The target is a bacterial MORN repeat protein: MSTNELKFCSGNYHDGSKKFTGTYIDGIQNGKHYNRRVGVWKFWYINGKMKFEGLYKYGKLVSKKCWNSDGEVINCDLLDITRSDEEIIFKDES

The starting design is an 83-residue minibinder: NPEERKQRILDEIVQRLLELLDQVEKLPPADRQRLMDDFSEAFQILEALLQSDDIAEQRRLIRRARAKVDEIERKVEAAIAAQ

The two are predicted to dock like this:
């Protein structure tokens, strides 16, 4: 299929609480799927507080905001877990 | 058929949003951050549209999505003009 389809995905922690939500484009080139994040992706701590909110343009992070587990805004560079969670869900494909 | 029409309209709206994101990428970080909630709402409407099987609901969601994208477009144009 040679189309770019918008799709939704989400994931939960082991206790069922929401871990992330987002949308991506499922693109097909030469018979291979290339999934790229689009729109606003949200990640939460297991305690339900927001951890990361990122605006994506076709796999590229355009804007971001990060919080610690107490709900305070922090510099995203302080969140190693944010980068790990981002990579685990989707690999950026070029 | 109704599902094919829905997908075609989704593709149109997504393409408009991607083109707007190309412009947003060139704005200062504060302007990009200010637009985050607007883009979040737009994509939430599209998520609801993806999940909707009710034709009347789909029509309402499409109208809302297009109105939101129009609003985002005006805000982006204003931000560019203010540079």
């Amino acid at each position: 299929m040679s189309t770019n389809e918008l799709k939704f995905c989400s994931g939960n922690y082991h206790d069922g609480s929401k871990k992330f939500t987002g949308t991506y484009i499922d693109g097909i080139q030469n018979g291979k799927h290339y999934n790229r994040r689009v729109g606003v992706w949200k990640f939460w701590y297991i305690n339900g507080k927001m951890k990361f909110e990122g605006l994506y343009k076709y796999g590229k992070l355009v804007s971001k905001k990060c919080w610690n587990s107490d709900g305070e805004v922090i510099n995203c560079d302080l969140l190693d877990i944010t980068r790990s969670d981002e990579e685990i869900i989707f690999k950026d494909e070029s | 058929n109704p599902e094919e029409r829905k997908q075609r309209i989704l593709d149109e709206i997504v393409q408009r949003l991607l083109e707007l994101l190309d412009q947003v990428e060139k704005l200062p970080p504060a302007d990009r951050q200010r637009l985050m909630d607007d883009f979040s709402e737009a994509f939430q409407i599209l998520e609801a549209l993806l999940q909707s099987d009710d034709i009347a609901e789909q029509r309402r969601l499409i109208r809302r999505a297009r109105a939101k994208v129009d609003e985002i477009e005006r805000k982006v144009e204003a931000a560019i003009a203010a540079q």

The site lies mostly on the target's strands. Its nonpolar side chains include Leu6, Phe8, Ile25, Val40, Leu55 and Val62, interspersed with charged ones such as Lys42, Glu53, Lys57 and Lys60. The binder meets it with two helices, the first contributing residues from Val14 to Glu25 and the second from Arg32 to Leu50. Nothing here is measured in a laboratory, as structures and outcomes alike are computed. Every substitution is in the binder, and the starting design serves as the first lead.

It seems that Ser40Pro, Phe43Leu and Leu50Ile, placed in the current lead, are highly unfavorable to predicted binding. No reliable complex emerges. Proline cannot supply Ser40's hydrogen bond to the target's Lys42 and may distort the second helix, while leucine offers less surface than Phe43 to the target's Val38 and Gly39.

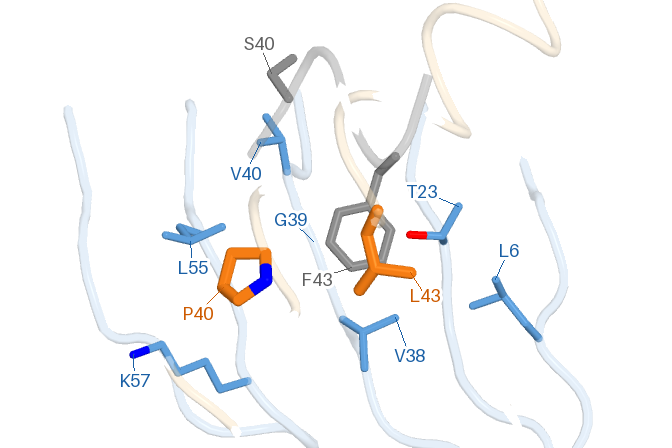
Phe43Leu and Ser40Pro near the target's Val38, Gly39 and Val40, with old side chains gray, new ones orange and target residues blue. Throughout, dashed lines are the polar contacts of just the one model drawn; the description keeps to bonds found in a majority of the models.

As a result of Gln33Ile, Met36Ser, Glu47Arg and Gln51Leu, predicted affinity decreases sharply. Met36 spreads across the target's Val40, Glu53, Gly54, Leu55, Ser63 and Lys64, whereas the small, polar serine only grazes that patch, a likely cost. The hydrogen bonds from binder positions 33 and 40 also disappear, though Arg47 keeps the contact with the target's Phe8.

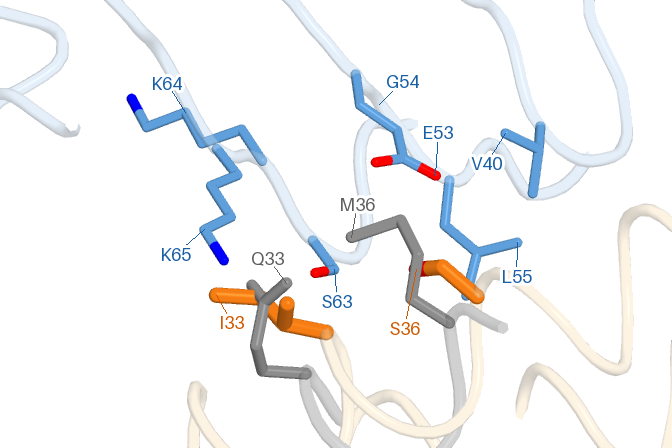
Met36Ser and Gln33Ile beside the target's Val40, Leu55 and Ser63.

Against the target, the form with Leu46Glu, Glu47His and Leu50Glu is predicted to perform far worse than the current lead. Its placement is uncertain. Both original leucines rest on the target's Leu6, and putting carboxylates against that nonpolar side chain is plausibly costly.

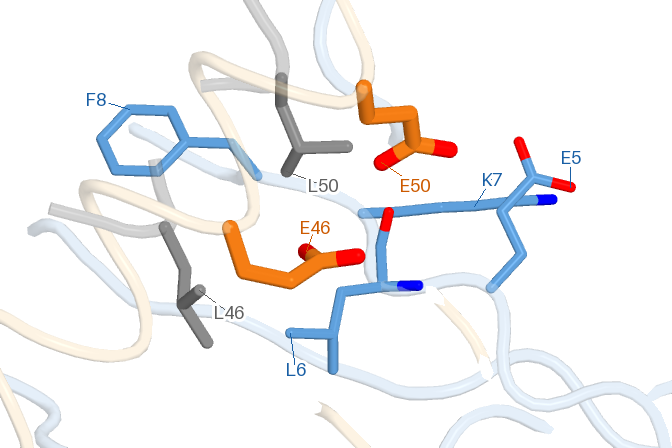
Leu50Glu and Leu46Glu near the target's Leu6, Lys7 and Phe8.

With Gln7His, Val14Arg and Met36Leu, much of the computed affinity toward the target is lost. Arg14 keeps valine's contact with the target's Leu6, reaches Ile25 and hydrogen-bonds to Tyr58. However, the binder's Leu36 holds only the target's Glu53 and Leu55, and Ser40 loses its hydrogen bond. The long arginine may shift how the helices sit, but its effect is not isolated.

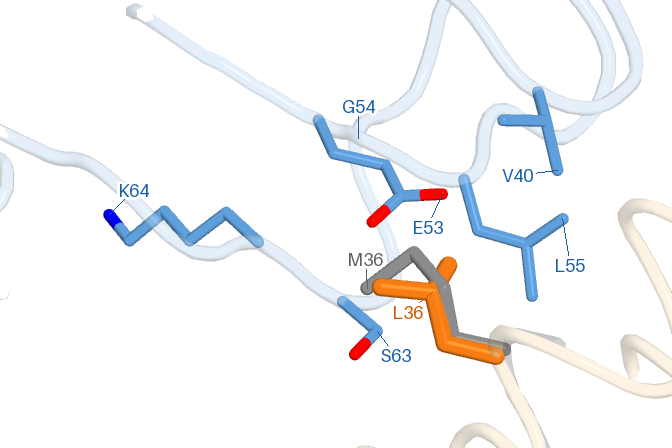
Met36Leu with the target's Glu53, Gly54 and Leu55.

Glu25Leu, Phe43Leu and Leu50Val together appear strongly unfavorable to modelled binding. The binder finds no dependable position. Glu25, on the first helix, forms salt bridges with the target's Lys57 and Lys60, which leucine cannot do, and the other two substitutions shrink nonpolar contacts on the second helix.

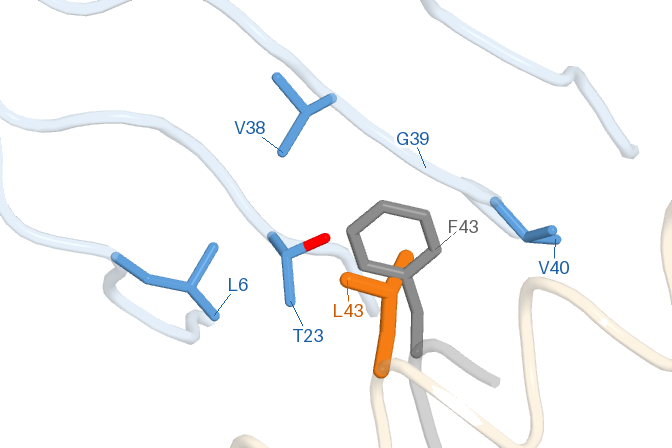
Phe43Leu near the target's Val38, Gly39 and Val40.

Following Leu10Ile, Val24Tyr, Glu25Tyr and Leu50Gln, expected affinity falls steeply. No trustworthy structure of the complex results. This step again removes the negative charge facing the target's lysines, while adding neighboring bulky rings and making position 50 polar; any of these could contribute.

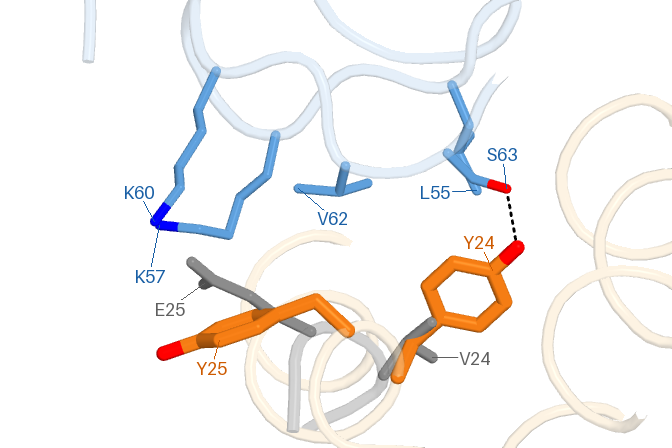
Glu25Tyr and Val24Tyr near the target's Lys57, Lys60 and Val62.

The form with Leu21Gln, Glu25Gln, Phe39His and Leu50Pro fares much worse than the current lead in the prediction. Its binding mode is unresolved. In the lead, Leu21 and Phe39 converge from separate helices on the target's Leu55, so polar replacements probably weaken a shared hydrophobic patch. Glutamine also lacks Glu25's charge, and proline suits a helix poorly.

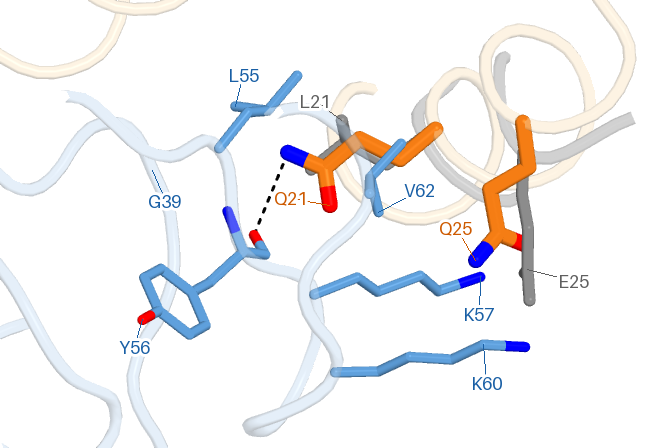
Leu21Gln and Glu25Gln near the target's Leu55, Lys57 and Lys60.

As a result of Gln7Asn, Leu18Val and Gln33Val, predicted affinity toward the target is gained. Position 18, on the first helix, trades the target's Ile25 for Lys57 and Tyr58. Val33 hydrogen-bonds to the target's Ser63 through backbone, so a polar side chain seems unnecessary there. Position 7 has no lasting contact before or after. The credit cannot be divided, and all three substitutions enter the current lead.

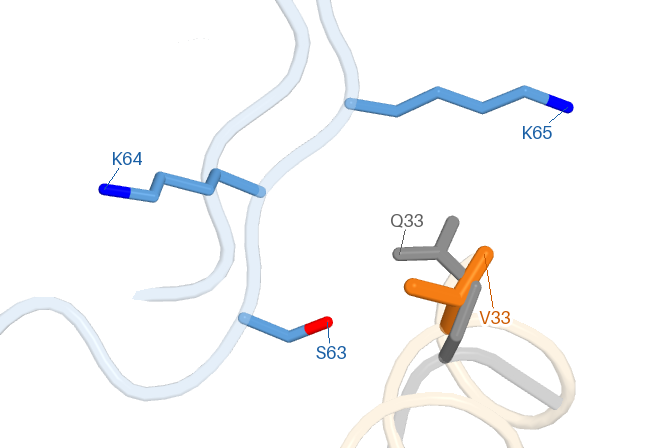
Gln33Val beside the target's Ser63, Lys64 and Lys65.

It seems that Arg32Trp, Leu46Lys and Leu50Gln, placed in this new lead, are very unfavorable to computed binding. The complex is not confidently modelled. Tryptophan may be unable to reproduce Arg32's hydrogen bond to the backbone of the target's Val62, and the leucines facing the target's Leu6 once more give way to polar residues.

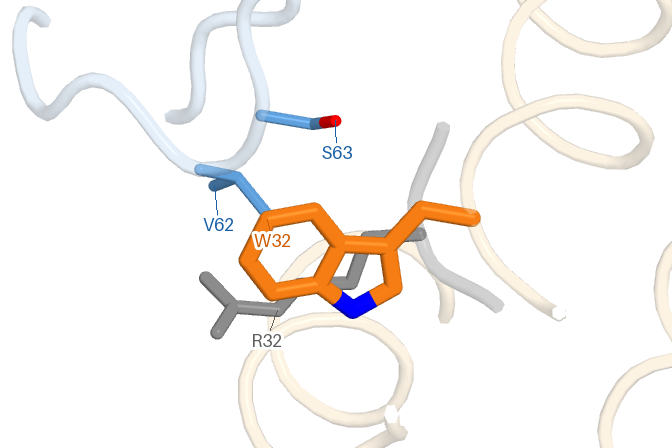
Arg32Trp, laid onto the earlier design's pose, near the target's Val62 and Ser63.

With Asp11Met, Leu21Met, Met36Leu and Glu47Val, predicted affinity increases. Asp11 hardly reaches the target's Asn4, but the longer, nonpolar methionine lies against Asn4, Glu5 and Ile25, plausibly extending the interface. Met21, Leu36 and Val47 keep their predecessors' partners, so Met36Leu alone is unlikely to explain its earlier poor showing. The binder's Val24 and Val33 also gain contacts with the target's Val62 and Lys65, respectively, while Leu50 leaves the target's Leu6. All four substitutions are carried forward.

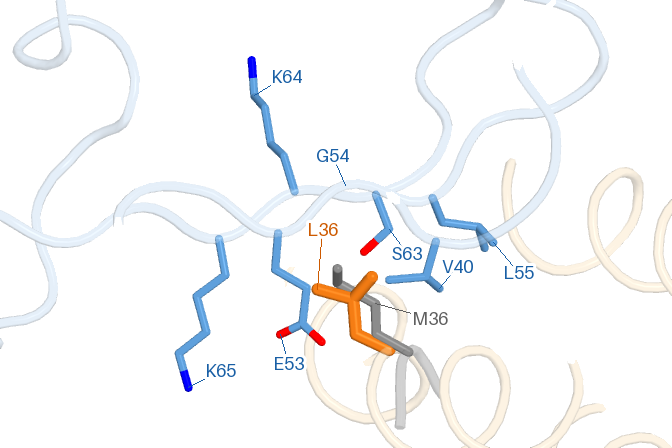
Met36Leu among the target's Glu53, Gly54, Leu55, Ser63 and Lys64.

Against the target, the form with Val18Met, Val33Ala, Leu50Val and Gln51Asn is expected to perform worse than the current lead. Met18 adds a contact with the target's Val38, but Ala33 no longer reaches Lys65, and Val50 exchanges the target's Lys7 for Leu6. The binder's Glu25 also loses its salt bridge to Lys57, and Val14 its contact with Leu6. These losses may outweigh the added packing.

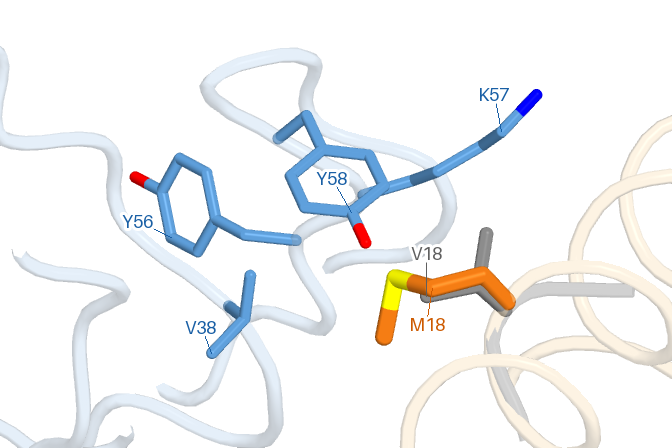
Val18Met near the target's Val38, Lys57 and Tyr58.

As a result of Glu25Gln, Leu36Arg and Val47Phe, a large share of the modelled affinity is lost. Arg36 forms a salt bridge with the target's Glu53, but abandons leucine's broad packing and brings positive charge close to the target's Lys65. Gln25 gives up both lysine salt bridges, and the binder's Arg32 loses its hydrogen bonds. Phe47 still meets the target's Phe8. The new ion pair appears to be poor compensation.

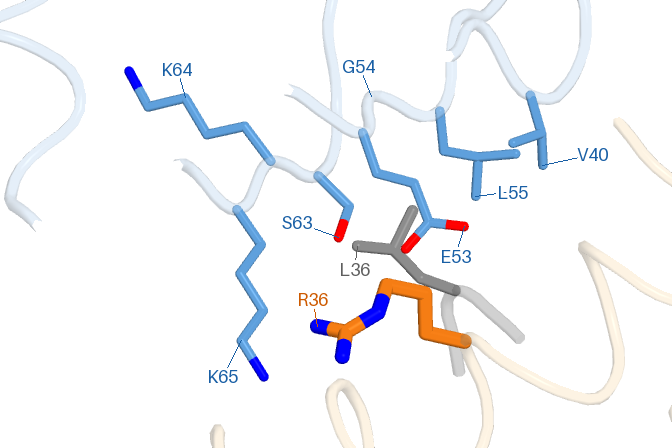
Leu36Arg near the target's Glu53, Leu55 and Lys65.

Ser40Ile, Phe43Gln and Leu50Trp, placed in the current lead, seem markedly unfavorable to predicted binding. Gln43 hydrogen-bonds to the target's Thr23 and Val40 backbone, and Trp50 to its Leu6 backbone. Yet Gln43 lacks the ring's contact with the target's Val38, Ile40 cannot hydrogen-bond to Lys42, and the binder's Leu36 covers less surface. New hydrogen bonds, which must compete with water, may not repay those losses.

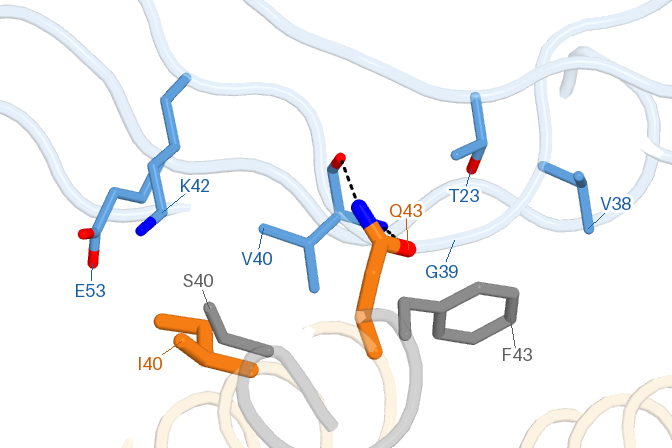
Phe43Gln and Ser40Ile near the target's Thr23, Val38, Val40 and Lys42.

Following Leu36Phe, Asp37Pro and Ser40Thr, computed affinity decreases. Phe36 keeps leucine's partners, and Pro37 removes a negative charge near the target's Glu53. However, Thr40 only brushes the target's Val40 and Lys42, and the backbone hydrogen bonds linking binder residues 32 and 33 to the target's Ser63 disappear. The proline or the bulkier side chains may disturb the seating of the second helix.

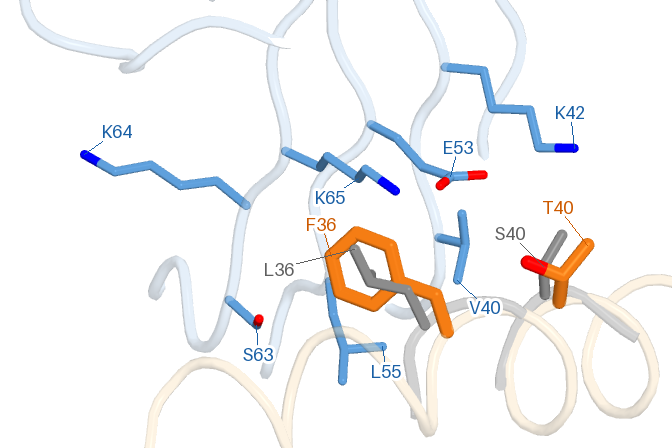
Leu36Phe and Ser40Thr near the target's Val40, Lys42, Glu53 and Leu55.

The form with Glu25Gln, Val33Pro and Phe43Ala is predicted to perform far below the current lead. No convincing arrangement on the target is found. Alanine strips away the ring that covers the target's Val38 and Gly39, glutamine removes the charge that pairs with its lysines, and proline may alter the backbone beside its Ser63.

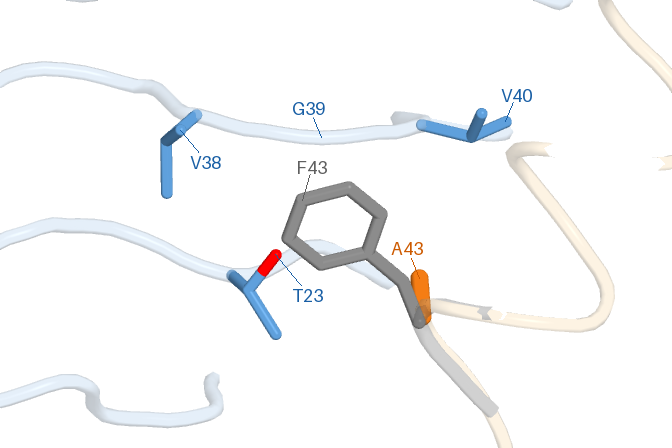
Phe43Ala, laid onto the earlier design's pose, near the target's Val38 and Gly39.

With Met11His, Met21Trp, Asp37Arg and Phe43His, expected affinity toward the target is greatly reduced. The docking is too uncertain to show whether Arg37 pairs with the target's Glu53. Rigid rings may fit poorly where the flexible methionines lie, and histidine is smaller and more polar than Phe43.

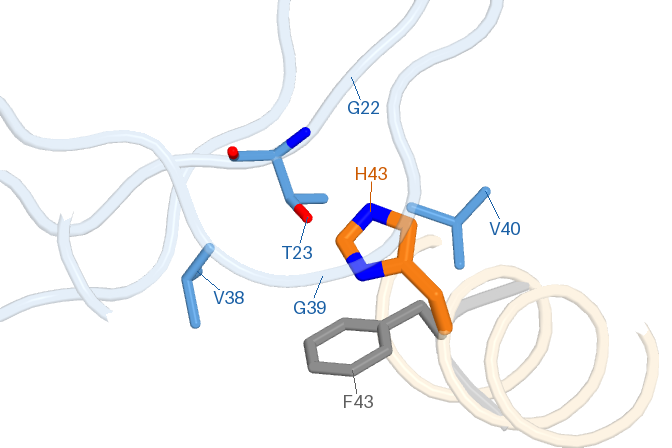
Phe43His, laid onto the earlier design's pose, near the target's Thr23, Val38 and Gly39.

It seems that Glu4Trp, Asp22Met and Phe43Tyr are strongly unfavorable to modelled binding. Trp4, like the glutamate, makes no lasting contact, and Tyr43 retains the target's Val38 and Gly39. Met22 touches the target's Lys57 but forfeits aspartate's salt bridge, while the binder's Val24 and Val33 lose contacts. The missing charge or the tyrosine hydroxyl could matter, although the contacts do not fully explain so large a drop.

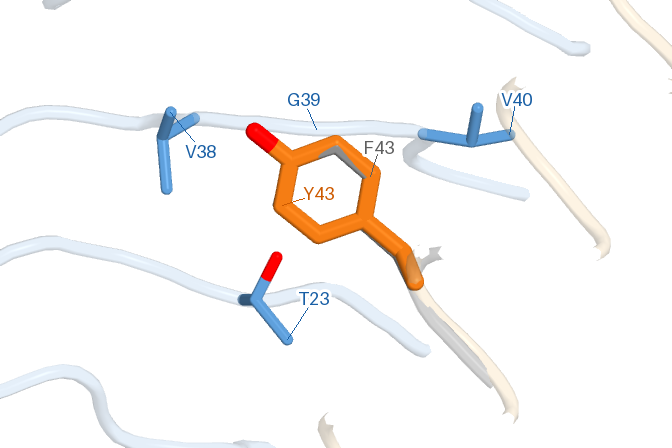
Phe43Tyr beside the target's Thr23, Val38, Gly39 and Val40.

The best design overall carries Gln7Asn, Asp11Met, Leu18Val, Leu21Met, Gln33Val, Met36Leu and Glu47Val. It is predicted to bind far better than the start, with a confidently modelled interface.

Its sequence is: NPEERKNRILMEIVQRLVELMDQVEKLPPADRVRLLDDFSEAFQILVALLQSDDIAEQRRLIRRARAKVDEIERKVEAAIAAQ

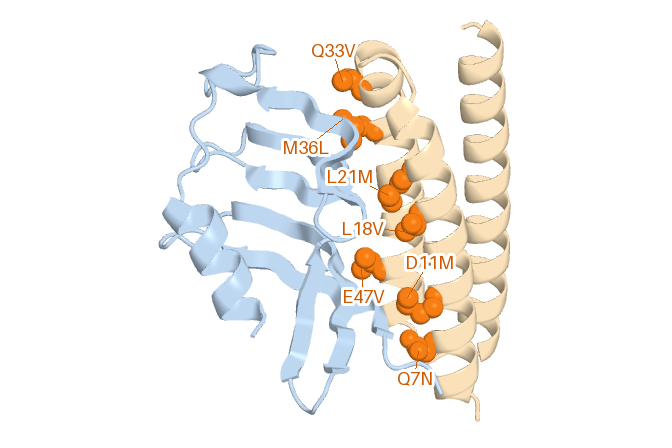
The final complex, with the target pale blue, the binder pale orange and the side chains that differ from the start as orange spheres.

The predictions favor a broad nonpolar face supported by specific polar contacts, though every step combines substitutions and no single preference is isolated. At the center, binder position 36 suits leucine or methionine across the target's Glu53 to Leu55, Ser63 and Lys64, with Met21 and Phe39 also covering Leu55. Phenylalanine at 43 covers the target's Val38 and Gly39. The binder's Val14, Leu46, Val47 and Leu50 meet the strand from Leu6 to Phe8, while Met11, Val18 and Val33 add nonpolar contacts along the edges.

Among polar contacts, the predictions favor the binder's Asp22 facing the target's Lys57, Glu25 facing Lys57 and Lys60, Arg32 bonding to the Val62 backbone, and a small serine at 40 reaching Lys42. They argue against neutralizing those acids, placing polar or charged side chains at 36, 46 or 50, and putting proline in the second helix. Every variant that replaces Phe43 or Leu50 is predicted to bind worse, even when the replacement is conservative.